User: Which surface of the target does this minibinder cover? The target is a baculoviral inhibition of apoptosis protein repeat domain-containing protein from Strongyloididae, possibly just one domain of it.

Target sequence: MMTMKSFADLANLSSFTDHEVTDLLLTINRLKTFKGWPFDNIQNAKCTSFELARSGFYMTSNEENAPSAKCMCCLKDLTWEEEDIPLDEHLRIMPHCRLANLISEKKEIDMTVRDTIGILSMREVSMAVNKQLDQDVSMIRSALKYNDELVTKTLRNIA

Starting binder: MSEQNKTLVLEMSEEEIREVIAELSDELQEQMNAYISDQIATAQLSEKEKRLFRARAAEKYKPA

The predicted pose of the binder on its target:
């Protein structure tokens, strides 16, 4: 259904010029979001705020029992543990994230304008797909619930 | 590059951005299809829900 021609026609490109979004293209700005990241206080923890930021994440929660960070590109929001290796977990869970793959291939300083537009475009794809997936999951769950209710009523009437 | 590239993108017109997107379109289409697969695999769904969702996604998200 969704094609790149259809995506380009539907995409609101305002995020490409939105400083709140474009700041997240840079590791330094993603790092600034990790205020109070609990694993920075743990000696030898692998899942530090720097490693998360370098791996494409910004912080969404600093709750000690369930700290979370979200990729600015694939929008996957994950709860982290101190021994997680951020880039490895990023690629394991979302192996086709454009940003995670770029980070594994080259340094941020070597990324191009084309890479930047690709990241922002894939962010828009992620937003559109997630919205549609949420709608589809809700519809499937409603249909399954209705079928279960219909079977229950039928069994009562037969008995 | 990062700050300079951010600045360059912020100064591009919508038409210029869409031209680059058009150049990327085959790559982005492949990545969109793969991303949908990734999301289904990581969703907290029952096996019945996954089966129904995959069938629906195969009809809905196929390339034109």
């Amino acid at each position: 259904m969704m094609t790149m021609k259809s995506f380009a026609d539907l995409a609101n490109l305002s995020s490409f010029t939105d400083h709140e979004v474009t700041d997240l293209l840079l590791t330094i700005n993603r790092l600034k979001t990790f205020k109070g990241w609990p694993f920075d206080n743990i000696q030898n923890a692998k899942c530090t705020s720097f490693e998360l930021a370098r791996s494409g994440f910004y912080m969404t929660s600093n709750e000690e029992n369930a700290p979370s960070a979200k990729c600015m590109c694939c929008l996957k929001d994950l709860t982290w543990e101190e021994e997680d290796i951020p880039l490895d977990e990023h690629l394991r869970i979302m192996p086709h994230c454009r940003l995670a793959n770029l980070i594994s291939e080259k340094k941020e300083i070597d990324m191009t304008v084309r890479d930047t537009i690709g990241i922002l475009s894939m962010r828009e794809v992620s937003m559109a797909v997630n919205k549609q997936l949420d709608q589809d999951v809700s519809m499937i769950r409603s249909a399954l619930k209705y079928n279960d209710e219909l079977v229950t009523k039928t069994l009562r009437n037969i008995a | 590059m990062s700050e300079q590239n951010k600045t360059l993108v912020l100064e591009m017109s919508e038409e210029e951005i869409r031209e680059v997107i058009a150049e990327l379109s085959d790559e982005l289409q492949e990545q969109m299809n793969a991303y949908i697969s990734d999301q289904i695999a990581t969703a907290q769904l029952s096996e019945k829900e996954k089966r129904l969702f995959r069938a629906r996604a195969a009809e809905k998200y196929k390339p034109a």

Reply: It covers the target's helical stretch from V113 to L144, its N-terminal region, and a patch around C74 and I93 to R98. Binder helix 1 lies by target T22 and V113, helix 2 runs from target L13 past H96 to L133, and helix 3 meets target D136 to L144. All structures and outcomes here are predictions, with no affinity measurements behind them.

User: What does L24E do in binder helix 2?

Reply: It is expected to reduce affinity sharply. Leucine rests against target R114, and glutamate forms a salt bridge with it instead. The charges match, but the pairing probably cannot repay the cost of stripping water from a carboxylate here. The start remains the working design, against which mutations are compared.

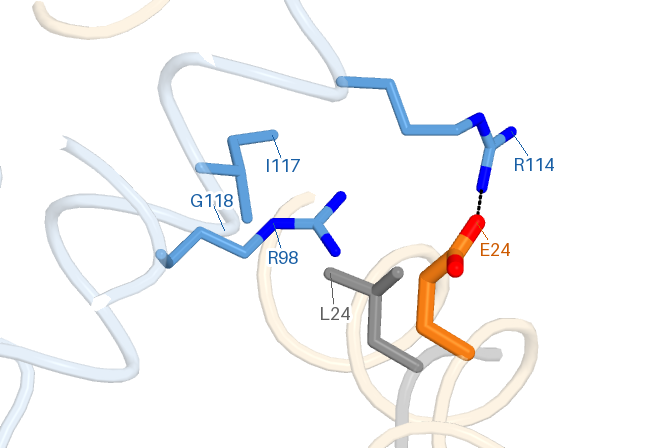
L24E, with the old side chain gray, the new one orange, and target R98, R114, I117 and G118 blue. The close-ups each come from a single predicted structure, whose polar contacts are dashed; the description keeps to bonds found in a majority of the models.

User: And A34G, further along that helix?

Reply: The modelled interface improves, and A34G joins the working design. Alanine touches target H96, whereas glycine hydrogen-bonds to it through the backbone. Glycine usually costs helix stability, but removing the methyl may let the histidine approach more closely.

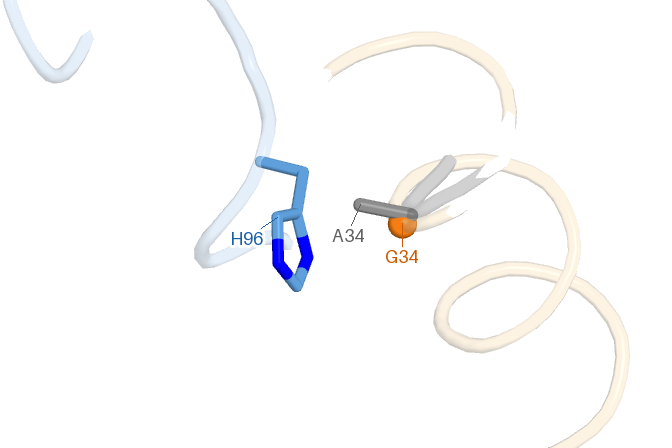
A34G beside target H96.

User: How does I21H fare?

Reply: This design underperforms in silico and is set aside. Both side chains touch target A8 from helix 2, but binder R18 loses its hydrogen bonds to the backbone of target A8 and A11. A polar ring may fit this largely nonpolar area poorly.

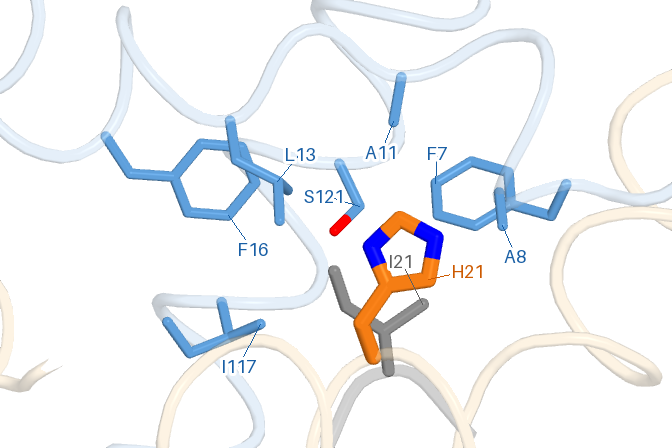
I21H among target F7, A8, L13, F16 and I117.

User: What if E27Q removes a charge from helix 2?

Reply: It is predicted to be tolerated, without a gain, so E27 stays. Salt bridges to target R98 and R114 give way to a hydrogen bond with R98, suggesting that a neutral polar partner suffices.

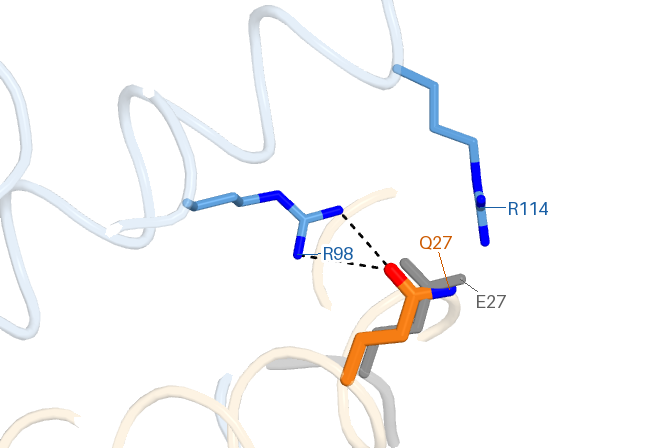
E27Q with target R98 and R114.

User: What about F53N in helix 3?

Reply: Expected affinity is about the same, and the mutation is not kept. Phenylalanine lies against target L133, D136, V137 and I140, while asparagine finds no stable partner, and nearby binder contacts with target R141 and L144 vanish too. The contacts do not explain why this costs so little.

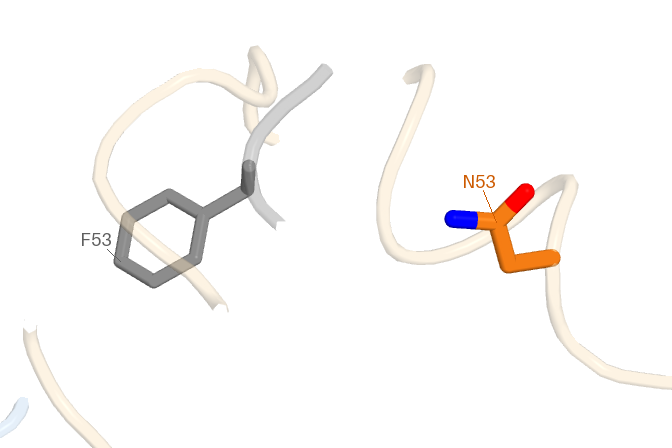
F53N, with the old binder overlaid on the new pose and no target residue near enough to draw.

User: Does E3D in helix 1 matter?

Reply: By the model, binding is about as likely as before, so E3 remains. The shorter acid only grazes target L26, where glutamate makes fuller contact, which suggests a peripheral interaction.

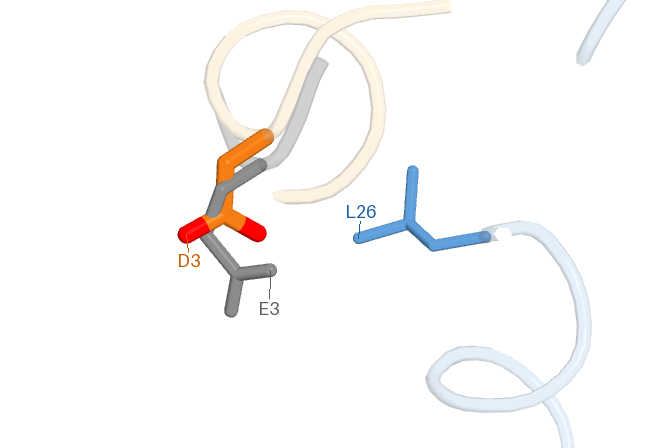
E3D next to target L26.

User: And trimming helix 2 with I17V?

Reply: The design performs comparably in silico and is not carried forward. Valine still reaches target L13 and F16, so a smaller branched hydrophobe apparently serves.

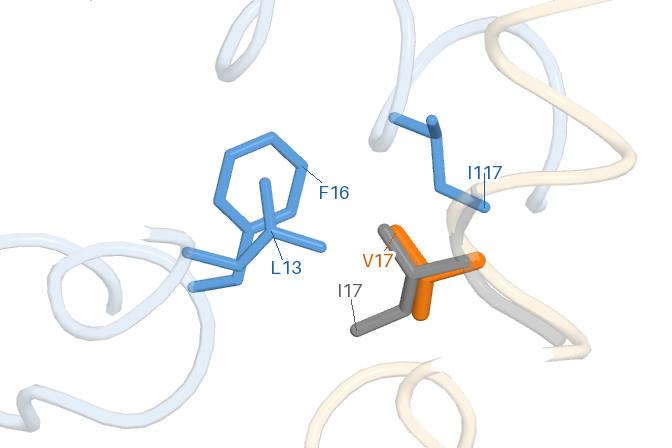
I17V with target L13, F16 and I117.

User: What happens with E49P+L52M in helix 3?

Reply: The pair is predicted to be tolerated, leaving the working design as it is. Proline gives up the salt bridge to target R141 and just brushes target T79; methionine loses leucine's contacts with target I140 and L144. Proline also tends to disrupt helices, so the even result has no clear structural explanation.

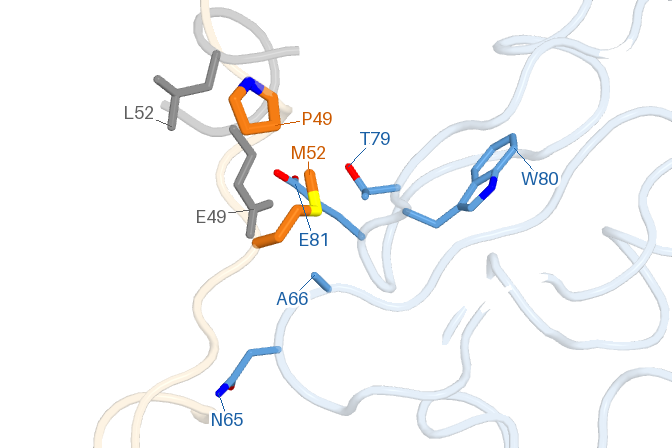
E49P+L52M near target N65, A66, T79, W80 and E81, with the old binder overlaid on the new pose.

User: How about V9N in helix 1?

Reply: Predicted affinity hardly moves, and V9 stays. Valine sits against target T116 and I117, while asparagine only skims target H19. Binder N5 trades contacts with target M111 and V113 for a hydrogen bond to target D23, which may compensate.

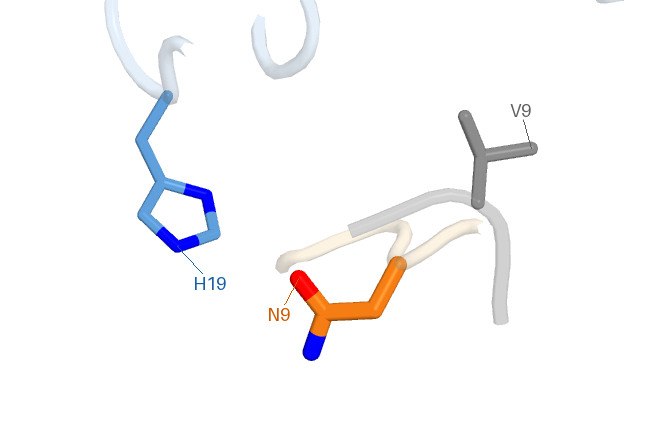
V9N near target H19, with the old binder superposed on the new pose.

User: What does D38T do in helix 2?

Reply: The modelled interface holds level, so D38 is retained. Aspartate touches target M94 to H96 and hydrogen-bonds to that histidine; threonine keeps only M94. New contacts elsewhere, including binder L28 with target M122, may offset the loss.

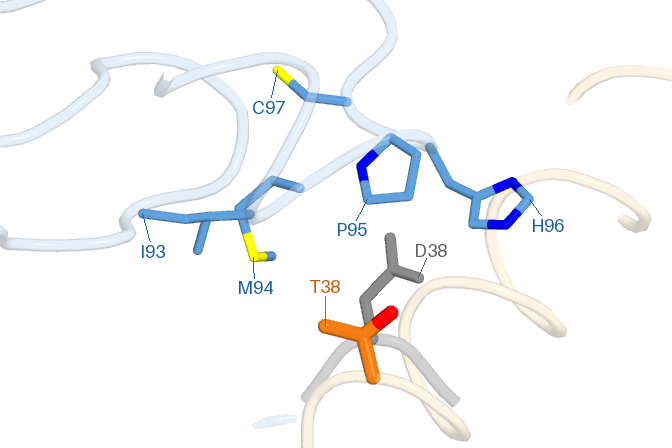
D38T beside target I93, M94, P95, H96 and C97.

User: And F53L?

Reply: It is expected to enhance affinity and joins A34G in the working design. Leucine keeps the ring's contacts with target L133, D136 and I140, though not V137 in this model, and binder I40 now reaches target L133. A smaller hydrophobe may let the helices nest better.

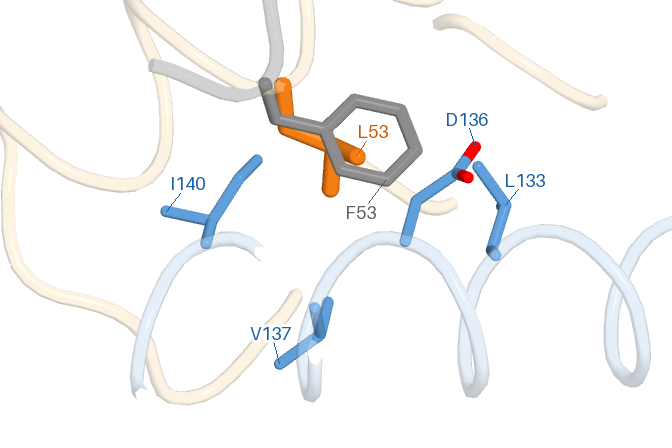
F53L against target L133, D136, V137 and I140.

User: What about V9K+R56M, in helices 1 and 3?

Reply: Together they are neutral in silico, and neither is adopted. Lysine loses valine's contacts with target T116 and I117. Methionine gives up arginine's salt bridge to target D136 but still touches it, and meets target I140 in place of M139. Their separate effects are unresolved.

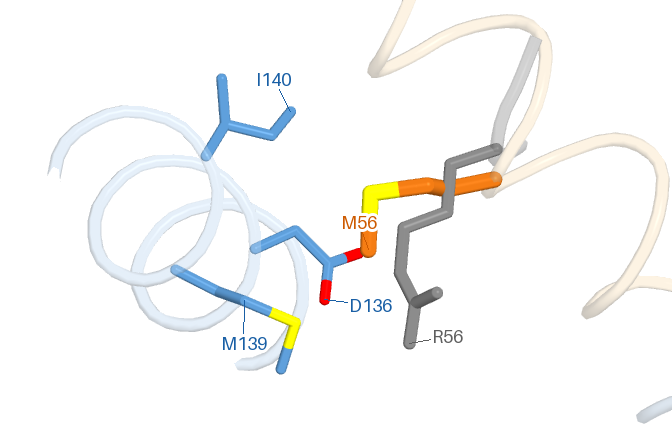
R56M with target D136, M139 and I140.

User: How does L53K compare?

Reply: This design is less likely to bind, by the model, so L53 stays. Lysine makes no lasting contact where leucine covers target L133, D136 and I140, and binder E49 loses its salt bridge to target R141. Leucine's particular fit seems to matter more than hydrophobicity alone, since asparagine and phenylalanine fare alike.

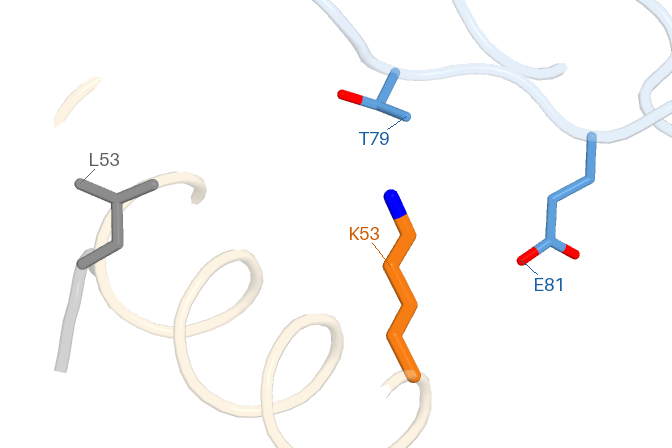
L53K near target T79 and E81, with the old binder overlaid on the new pose.

User: And Q29L in helix 2?

Reply: Little change in affinity is expected, and Q29 remains. Leucine still touches target M4 but cannot make glutamine's hydrogen bond to its backbone, so that bond appears dispensable.

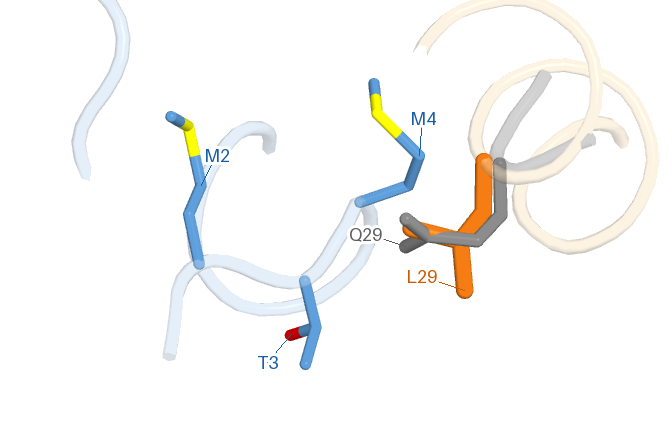
Q29L beside target M2, T3 and M4.

User: What if Q31Y+Y35Q moves the tyrosine along helix 2?

Reply: The swap is predicted to be damaging and is dropped. Binder Y31 loses glutamine's hydrogen bond to target R98 but gains one to target S126. Binder Q35 barely reaches target M94 and V129, where tyrosine packs and also hydrogen-bonds to target N130 and the C74 backbone. Losing that ring is a plausible cause, though neither mutation is tested alone.

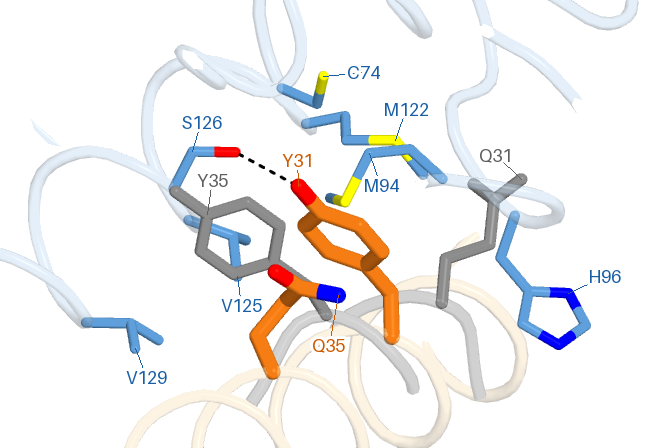
Q31Y+Y35Q among target C74, M94, H96, M122, S126 and V129.

User: What comes of K6I+R18Q?

Reply: The pair outperforms the working design in silico, and both are kept. In helix 1, isoleucine exchanges lysine's contact with target T22 and salt bridge to target D23 for packing against target L25 and L26. In helix 2, glutamine loses arginine's hydrogen bonds to the backbone of target A8, D9 and A11, and only grazes target L13. Binder M1 gains backbone hydrogen bonds with target I109 and M111. Better seating of helix 1 may outweigh the losses, but the credit belongs to the pair.

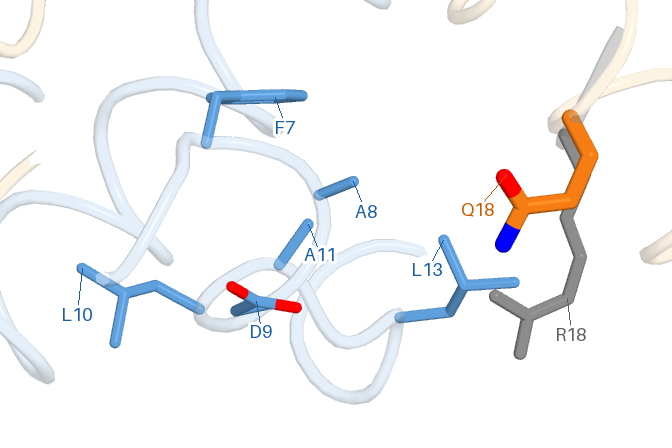
R18Q near target A8, D9, A11 and L13.

User: And reversing a charge in helix 3 with K48E?

Reply: Predicted affinity is essentially unchanged, so K48 stays. Lysine leans on target L144, while glutamate scarcely reaches it, suggesting that this contact contributes little.

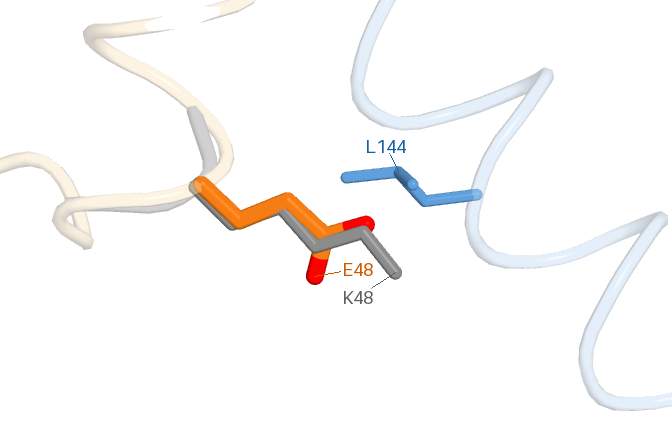
K48E beside target L144.

User: Which design ranks highest overall, and what does this target want from a binder?

Reply: K6I+R18Q+A34G+F53L ranks highest. It far outperforms the start in silico, and its interface is predicted with confidence.

Its sequence: MSEQNITLVLEMSEEEIQEVIAELSDELQEQMNGYISDQIATAQLSEKEKRLLRARAAEKYKPA

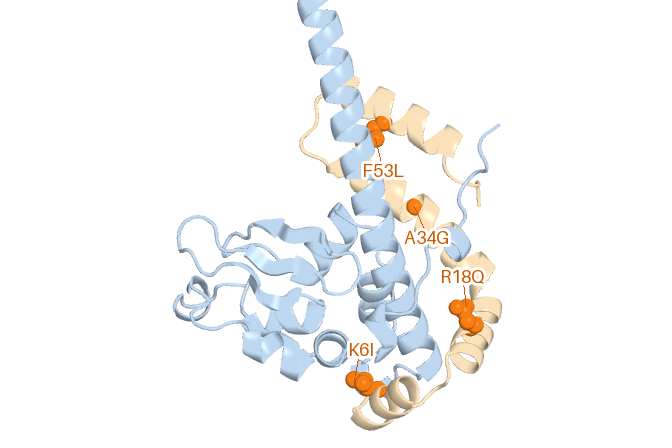
The whole complex, with the target pale blue, the binder pale orange, and the side chains changed by K6I+R18Q+A34G+F53L as orange spheres.

The predictions favor a helix 2 with nonpolar I21 and L24, the latter against target R114, and a minimal residue, glycine, at binder position 34 beside target H96. They also favor keeping binder Q31 and Y35 together, with the tyrosine reaching target C74, M94 and N130. On the flanking helices, they favor leucine at 53 against target L133 and I140, and isoleucine at 6 against target L25 and L26, at least alongside binder Q18.

Binder positions 3, 9, 17, 27, 29, 38, 48, 49, 52 and 56 tolerate the mutations tried, some only examined in pairs, even when salt bridges disappear. What the predictions disfavor is histidine at 21, lysine at 53, exchanging residues 31 and 35, and above all glutamate at 24, despite the target arginine beside it.